The target is a GAF domain-containing protein from Roseobacteraceae.

Target sequence: MTDTTQVLAKFTNSLSAATSEEGAFDALCTLIKATVGAKLFTIMSSDTDVMVSRRAYTDDAVNYPTSGEKPIKLDRWFDQVLTRQEAFVSNTLADIDTVFPDAELIGKLGCGSVVNLPLIVGGKVIATMNILHEEGYYTPERVALIHDKLRLPAMATCAVAMLLRD

Starting antibody Fv, numbered sequentially along each chain: VH: EVQLLESGGGLVQPGGSLRLSCAASGFTFSKNAMSWVRQAPGKGLEWVSAIFLNESLIYYADSVKGRFTISRDNSKNTLYLQMNSLRAEDTAVYYCAKIRSPPWNFEFWGQGTLVTVSS VL: DIVMTQSPDSLAVSLGERATINCKSSQSLQGSFKGKNDLAWYQQKPGQPPKLLIYWASTRASGVPDRFSGSGSGTDFTLTISSLQAEDVAVYYCQQNDFLPLTFGQGTKVEIK

Folding the sequences together gives this model.
Amino acid sequence: MTDTTQVLAKFTNSLSAATSEEGAFDALCTLIKATVGAKLFTIMSSDTDVMVSRRAYTDDAVNYPTSGEKPIKLDRWFDQVLTRQEAFVSNTLADIDTVFPDAELIGKLGCGSVVNLPLIVGGKVIATMNILHEEGYYTPERVALIHDKLRLPAMATCAVAMLLRD
Amino acid sequence: EVQLLESGGGLVQPGGSLRLSCAASGFTFSKNAMSWVRQAPGKGLEWVSAIFLNESLIYYADSVKGRFTISRDNSKNTLYLQMNSLRAEDTAVYYCAKIRSPPWNFEFWGQGTLVTVSS
Amino acid sequence: DIVMTQSPDSLAVSLGERATINCKSSQSLQGSFKGKNDLAWYQQKPGQPPKLLIYWASTRASGVPDRFSGSGSGTDFTLTISSLQAEDVAVYYCQQNDFLPLTFGQGTKVEIK
Repeated sequence: MTDTTQVLAKFTNSLSAATSEEGAFDALCTLIKATVGAKLFTIMSSDTDVMVSRRAYTDDAVNYPTSGEKPIKLDRWFDQVLTRQEAFVSNTLADIDTVFPDAELIGKLGCGSVVNLPLIVGGKVIATMNILHEEGYYTPERVALIHDKLRLPAMATCAVAMLLRD
Repeated sequence: EVQLLESGGGLVQPGGSLRLSCAASGFTFSKNAMSWVRQAPGKGLEWVSAIFLNESLIYYADSVKGRFTISRDNSKNTLYLQMNSLRAEDTAVYYCAKIRSPPWNFEFWGQGTLVTVSS
Repeated sequence: DIVMTQSPDSLAVSLGERATINCKSSQSLQGSFKGKNDLAWYQQKPGQPPKLLIYWASTRASGVPDRFSGSGSGTDFTLTISSLQAEDVAVYYCQQNDFLPLTFGQGTKVEIK
């Protein structure tokens, strides 16, 4: 039942049917949870022309609500993810604590690993897909699955969301 | 050994244009963000512009937006600043700088090139 | 924009004595890294370009003598030259690198008394 091809077909149908930004990201969230897995799924929308970002989507509105625009800090994460366009992967809560201010809450939610995947359109990072799970969860094998099978669906979802956002 | 060599400064009338160049060596140019910083005679330092590895990430100080254009040619290891609609307050020594990241500060500086905007 | 304010504007210090320069930011410079502050110090000798001395408020850049030290956190920062040498005559600038635009203090001129 975890045939990636079948789940991608269901995702495509759901994305085609979406009428809102939230609906588009619901389809992606469902795909991610059915394939690589995530306990927490969020999308951060980024506009690096004016250096602002916002949480555009969350599957946990209580702990990680959507937000208005906030300025982007010039930090290690900005350099790696937004400038170098490289995914950020961490598999320990201690390592997460060196980068993110919310490590305590992450731990309370049963999480200790993260992937921040930059989603690139027109040569710019326009969003990141952020998925979290238990410590040690995002193995090299799972990261490879994300890059090989899930990056294109994530990029397509962002493009659809941009069109529906108008 | 990191070297940054600016050129293209000179005397120009208000409303004129000038193009600055910065030849870089001693590091992998294409993997480093670069910046222009200026210093008016007898004054402090003012950040002007920055350009990242990804040339779509380009930023300007408000005082120069719309008039100055930063660019780079990674095949020539060269940073440029095209300055249009020049004003008297643009008179300064212009420094080319290599950005350290992280944190975002100016790790290496060139010797500077003087731009004088005067009638 | 984050405003950086240095004090004093100038100071004269006898050779071998301590020089202290203060820098205050209009908002906290606590960076993403726990315990790190996004504050740098530069030295500019007469007729020369600036040179990076200190980053993350207290980390000496490569080749910078031990007599230079940085301290402080949040909004209040200090550059200390523990024993002033003749070659330390310069203007010193602080700079924040937390958000664009990158901004500098107005500078502090250090002279031999």

All structures and outcomes described here were predicted by computation, and none was measured.

The first variant paired heavy-chain Phe52Met with light-chain Ser32Ile, and predicted binding was reduced. In CDR-H2, Phe52 had rested against the target's Phe78 and Thr83, whereas methionine reached only Thr83. In CDR-L1, isoleucine gave up serine's hydrogen bond to target Asp75 and lay against Val99 and Phe100. Either loss could have been responsible, and the starting design remained the current lead.

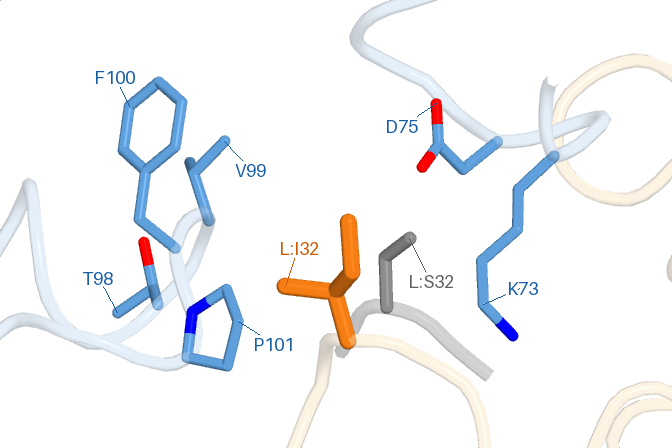
Light-chain Ser32Ile near target Asp75, Val99 and Phe100, with the old side chain in gray, the new one in orange and target residues in blue. Only one of the repeated predictions is pictured each time, with dashes for its possible hydrogen bonds; the text follows the consensus of the predictions, so the two can differ.

With heavy-chain Phe52Leu and light-chain Leu102Ile, predicted binding was essentially unchanged. Leu52 kept the contact with target Phe78 but not Thr83, suggesting that an aromatic ring was dispensable here. Light-chain position 102 only grazed target Leu74 with either side chain. Neither mutation was kept.

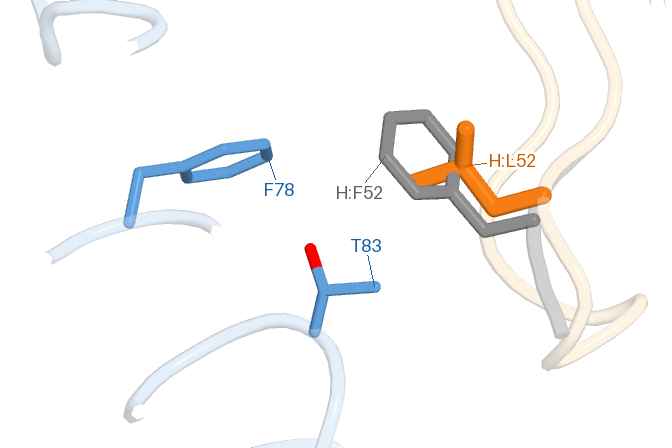
Heavy-chain Phe52Leu beside target Phe78 and Thr83.

Heavy-chain Leu57Ile with light-chain Asp98Tyr came out far behind in the prediction. Leu57 had touched target Thr48 and Thr83, while Asp98, in CDR-L3, had formed a salt bridge with Lys73 and a backbone-to-backbone hydrogen bond with Leu74. The variant could not be placed reliably on the target, so no new contacts could explain the drop.

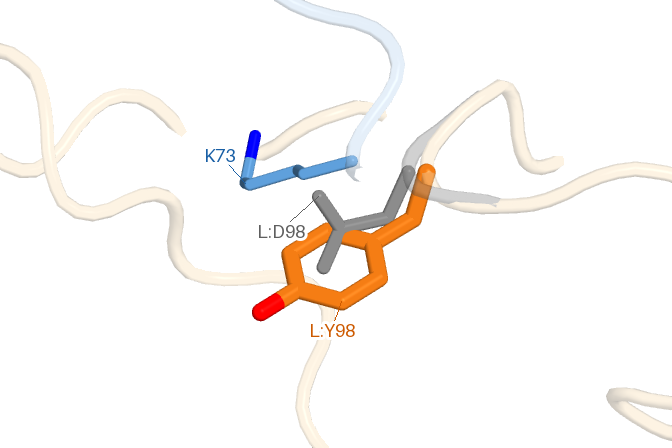
Light-chain Asp98Tyr beside target Lys73.

Light-chain Asp98Phe, tested alone, underperformed in silico. The backbone bond to target Leu74 survived, but a ring lying against Lys73 replaced the salt bridge. Light-chain Gln30 also lost its backbone hydrogen bond to Lys73, and Ser32 its packing against Asp75. The bulky ring may have unsettled the neighbouring loop without making up for the lost charge pair.

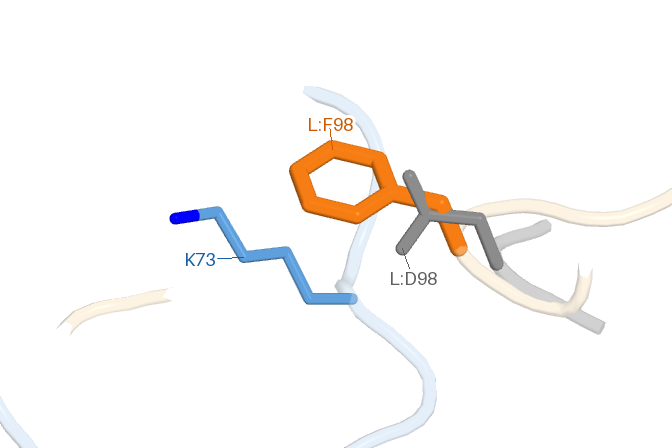
Light-chain Asp98Phe beside target Lys73.

The modelled interface deteriorated sharply with heavy-chain Leu57Arg and light-chain Phe99Tyr. Phe99 had covered the target's Pro71, Ile72 and Lys73. Both mutations added polarity where nonpolar side chains had made contact, which may have been costly, but no dependable binding arrangement emerged to confirm this.

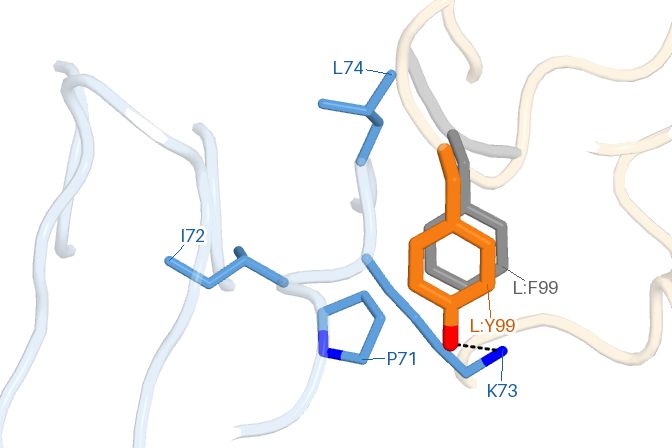
Light-chain Phe99Tyr near target Pro71, Ile72, Lys73 and Leu74.

Heavy-chain Phe52His combined with light-chain Lys34Arg greatly reduced predicted binding. Arg34 preserved lysine's salt bridge to target Asp97, but His52 touched only Thr83. Heavy-chain Asn54, Ser56 and Trp104 also lost their respective contacts with target Gly123, Lys124 and Phe78. Polar histidine may have suited the nonpolar Phe78 surface poorly, although the arginine could not be ruled out.

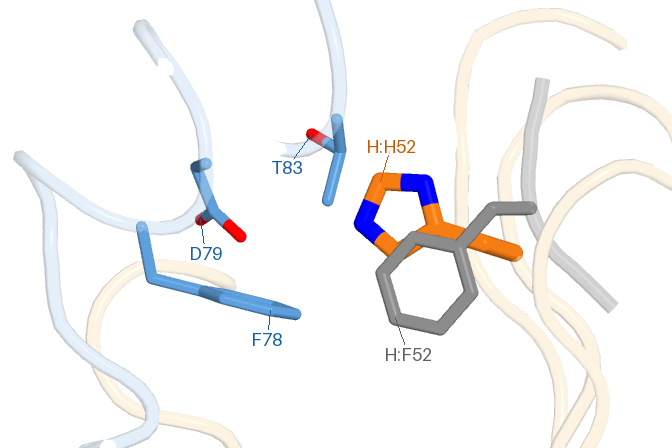
Heavy-chain Phe52His near target Phe78, Asp79 and Thr83.

Heavy-chain Ser101Ala with light-chain Asp98Leu drew level with the current lead in the prediction. Alanine removed a CDR-H3 hydrogen bond to target Asp79. Leu98 exchanged the Lys73 salt bridge for packing and retained the backbone bond to Leu74. New hydrogen bonds from light-chain Ser32 and Lys34 to target Asp75 and Asp97 may have compensated. The pair was not adopted, but it suggested that the salt bridge was replaceable.

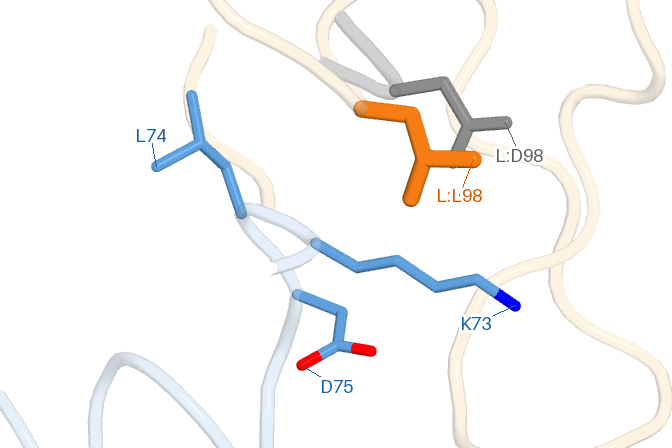
Light-chain Asp98Leu near target Lys73, Leu74 and Asp75.

Heavy-chain Ser56Gly/Leu57Arg underperformed badly in silico. Glycine lost serine's contact with target Lys124, and heavy-chain Asn54 no longer bonded to the Gly123 backbone. Arg57 hydrogen-bonded to target Thr48, but left Thr83 and brought its positive charge close to Lys124. Repulsion was a plausible cause, consistent with the other Leu57Arg variant, though neither isolated it.

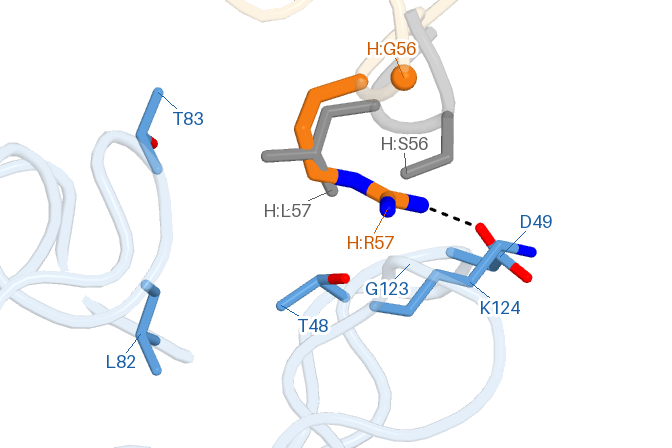
Heavy-chain Ser56Gly/Leu57Arg near target Thr48, Thr83, Gly123 and Lys124.

Predicted binding was improved by heavy-chain Pro102Val. Proline had touched only Arg76 on the target's helix, whereas valine reached both Arg76 and Asp79. Light-chain Asp98 also gained packing against target Lys73. The branched side chain probably fitted the helix more fully, outweighing the loss of the hydrogen bond between heavy-chain Ser101 and Asp79. This variant became the current lead.

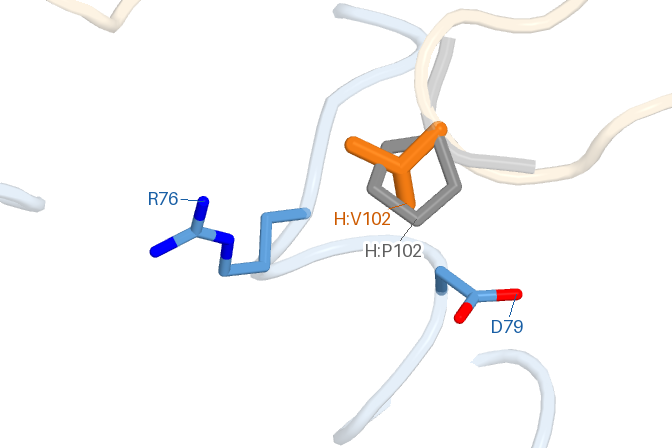
Heavy-chain Pro102Val beside target Arg76 and Asp79.

On that background, heavy-chain Leu53Glu with light-chain Lys34Arg fell far behind in the prediction. Leu53 had been lying against target Thr83, and Lys34 had paired with Asp97. No trustworthy complex was obtained, leaving the cause open. A charge may have been unwelcome at position 53, but both variants containing Arg34 had also fared very poorly.

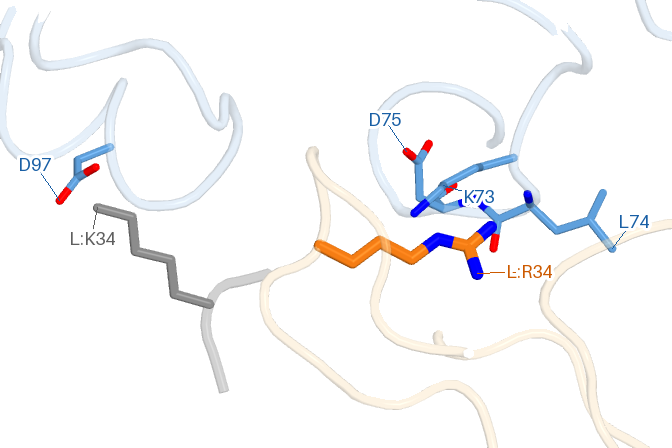
Light-chain Lys34Arg, with the variant laid onto the earlier design's pose, near target Lys73, Asp75 and Asp97.

Heavy-chain Asn54Gln left predicted binding about the same. The longer amide moved its hydrogen bond from the backbone of target Gly123 to that of Thr83, and touched Thr83 and Gln85. Heavy-chain Ser56 lost a bond to Gly123, while Trp104 gained one to Asp75. These exchanges apparently balanced out, and the current lead stood.

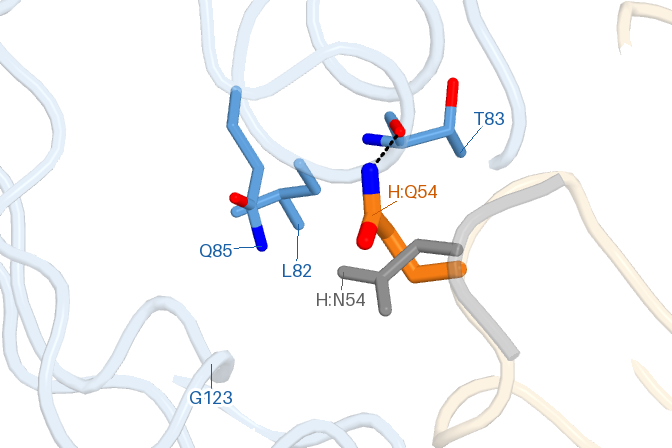
Heavy-chain Asn54Gln near target Thr83, Gln85 and Gly123.

Under light-chain Ser32Pro/Phe33Tyr, the modelled interface deteriorated. Phe33 had touched target Thr98 in the current lead, whereas Tyr33 lay against Arg76 and hydrogen-bonded to it. Pro32 stayed beside target Asp75 but could not donate serine's hydrogen bond. The Ser32Ile variant had lost the same bond, hinting that it mattered.

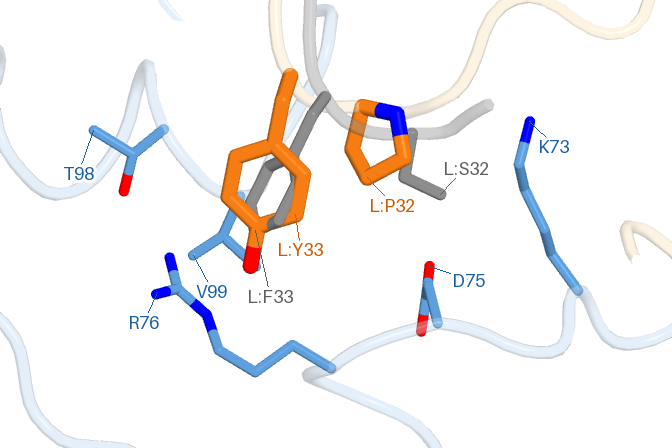
Light-chain Ser32Pro/Phe33Tyr near target Asp75, Arg76 and Thr98.

Heavy-chain Leu53Val/Trp104Phe outperformed the current lead in silico. Val53 touched target Arg84 as well as Thr83. Trp104 had been resting only on target Leu74, but Phe104 also reached Phe78 and Asp79, and heavy-chain Ser101 gained a hydrogen bond to Arg84. The smaller side chains may have let the loops settle closer to the helix, though their contributions could not be separated. Both were carried forward.

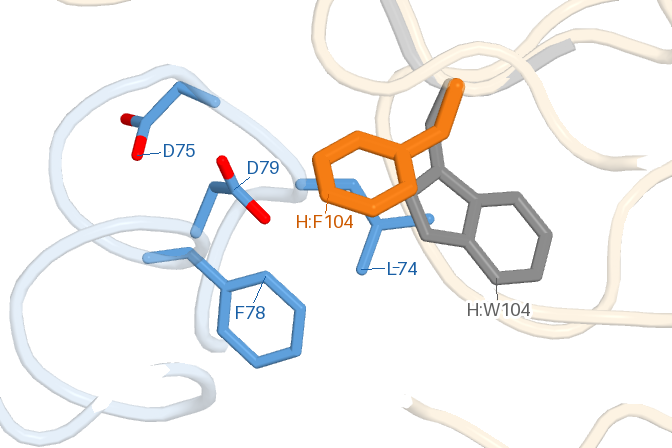
Heavy-chain Trp104Phe near target Leu74, Asp75, Phe78 and Asp79.

Light-chain Phe33Glu with Asp98Leu came out ahead in the prediction. By then Phe33 was only brushing target Asp97, Thr98 and Val99, and glutamate instead formed a salt bridge with Arg76. Leu98 surrendered the Lys73 salt bridge but kept the packing and the backbone bond to Leu74. Light-chain Gln30 lost its bond to Lys73, while heavy-chain Phe104 gained contact with Asp75. The new charge pair was a plausible source of the gain, but was never tested alone. This variant became the current lead.

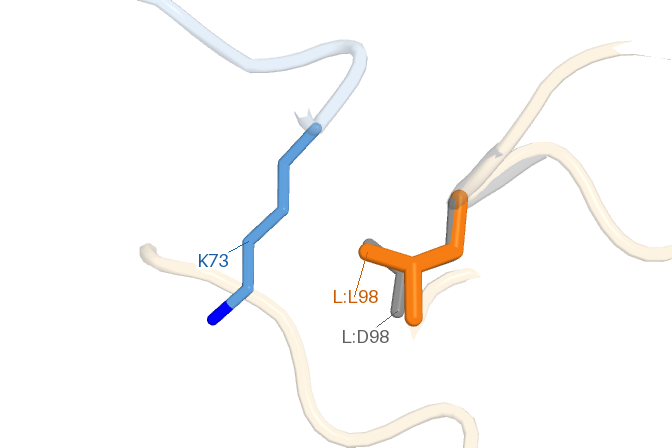
Light-chain Asp98Leu beside target Lys73.

Light-chain Leu98Met made no appreciable difference to predicted binding. Like leucine, methionine lay against target Lys73 and preserved the backbone bond to Leu74, although heavy-chain Phe104 lost contact with Asp75. Either flexible nonpolar side chain seemed adequate, and leucine stayed.

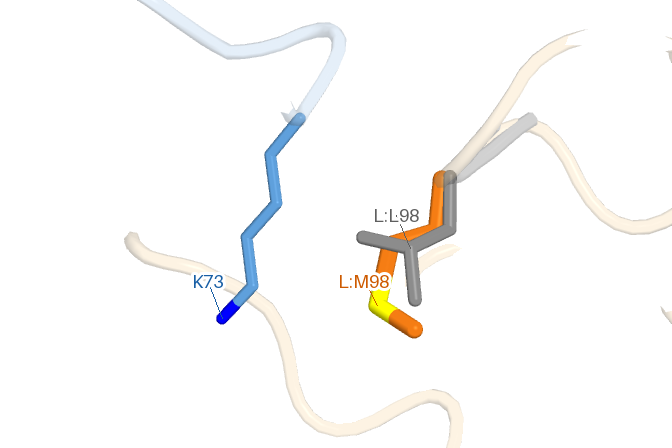
Light-chain Leu98Met beside target Lys73.

The best design carried heavy-chain Leu53Val/Pro102Val/Trp104Phe and light-chain Phe33Glu/Asp98Leu. It had a confidently modelled interface and far outperformed the starting antibody in silico.

Final sequence: VH: EVQLLESGGGLVQPGGSLRLSCAASGFTFSKNAMSWVRQAPGKGLEWVSAIFVNESLIYYADSVKGRFTISRDNSKNTLYLQMNSLRAEDTAVYYCAKIRSVPFNFEFWGQGTLVTVSS VL: DIVMTQSPDSLAVSLGERATINCKSSQSLQGSEKGKNDLAWYQQKPGQPPKLLIYWASTRASGVPDRFSGSGSGTDFTLTISSLQAEDVAVYYCQQNLFLPLTFGQGTKVEIK

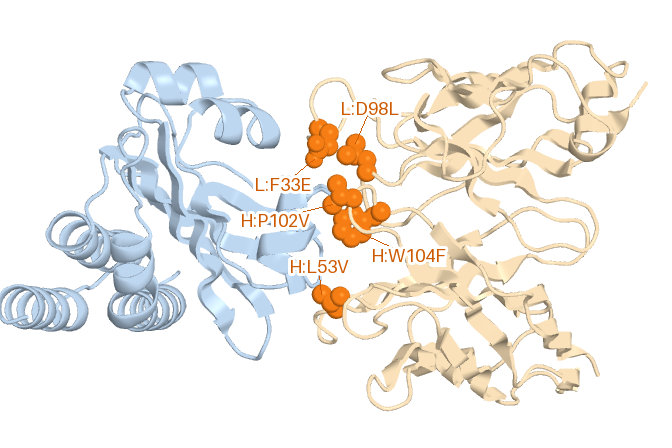
The whole final complex, with the target in pale blue, the antibody in pale orange and side chains that differ from the start as orange spheres.

Overall, the predictions favored close nonpolar packing along the target from Leu74 to Arg84. On the heavy chain, this meant valine at 102 against Arg76 and Asp79, phenylalanine at 104 against Leu74 and Phe78, valine at 53 against Thr83 and Arg84, and phenylalanine or leucine at 52 against Phe78. Leu57 and Tyr59 held the edge around target Thr48.

On the light chain, the predictions favored polar partners in CDR-L1: serine at 32 for target Asp75, glutamate at 33 for Arg76 and lysine at 34 for Asp97. In CDR-L3, leucine or methionine at 98 suited Lys73 while its backbone bonded to Leu74, and Phe99 and Leu100 supplied nonpolar contacts alongside.

The predictions disfavored an aromatic ring at light-chain 98. Less certainly, because these changes came in pairs, they argued against a positive charge near target Lys124, histidine or methionine at heavy-chain 52, glutamate at heavy-chain 53, arginine at light-chain 34 and removal of the light-chain Ser32 hydroxyl.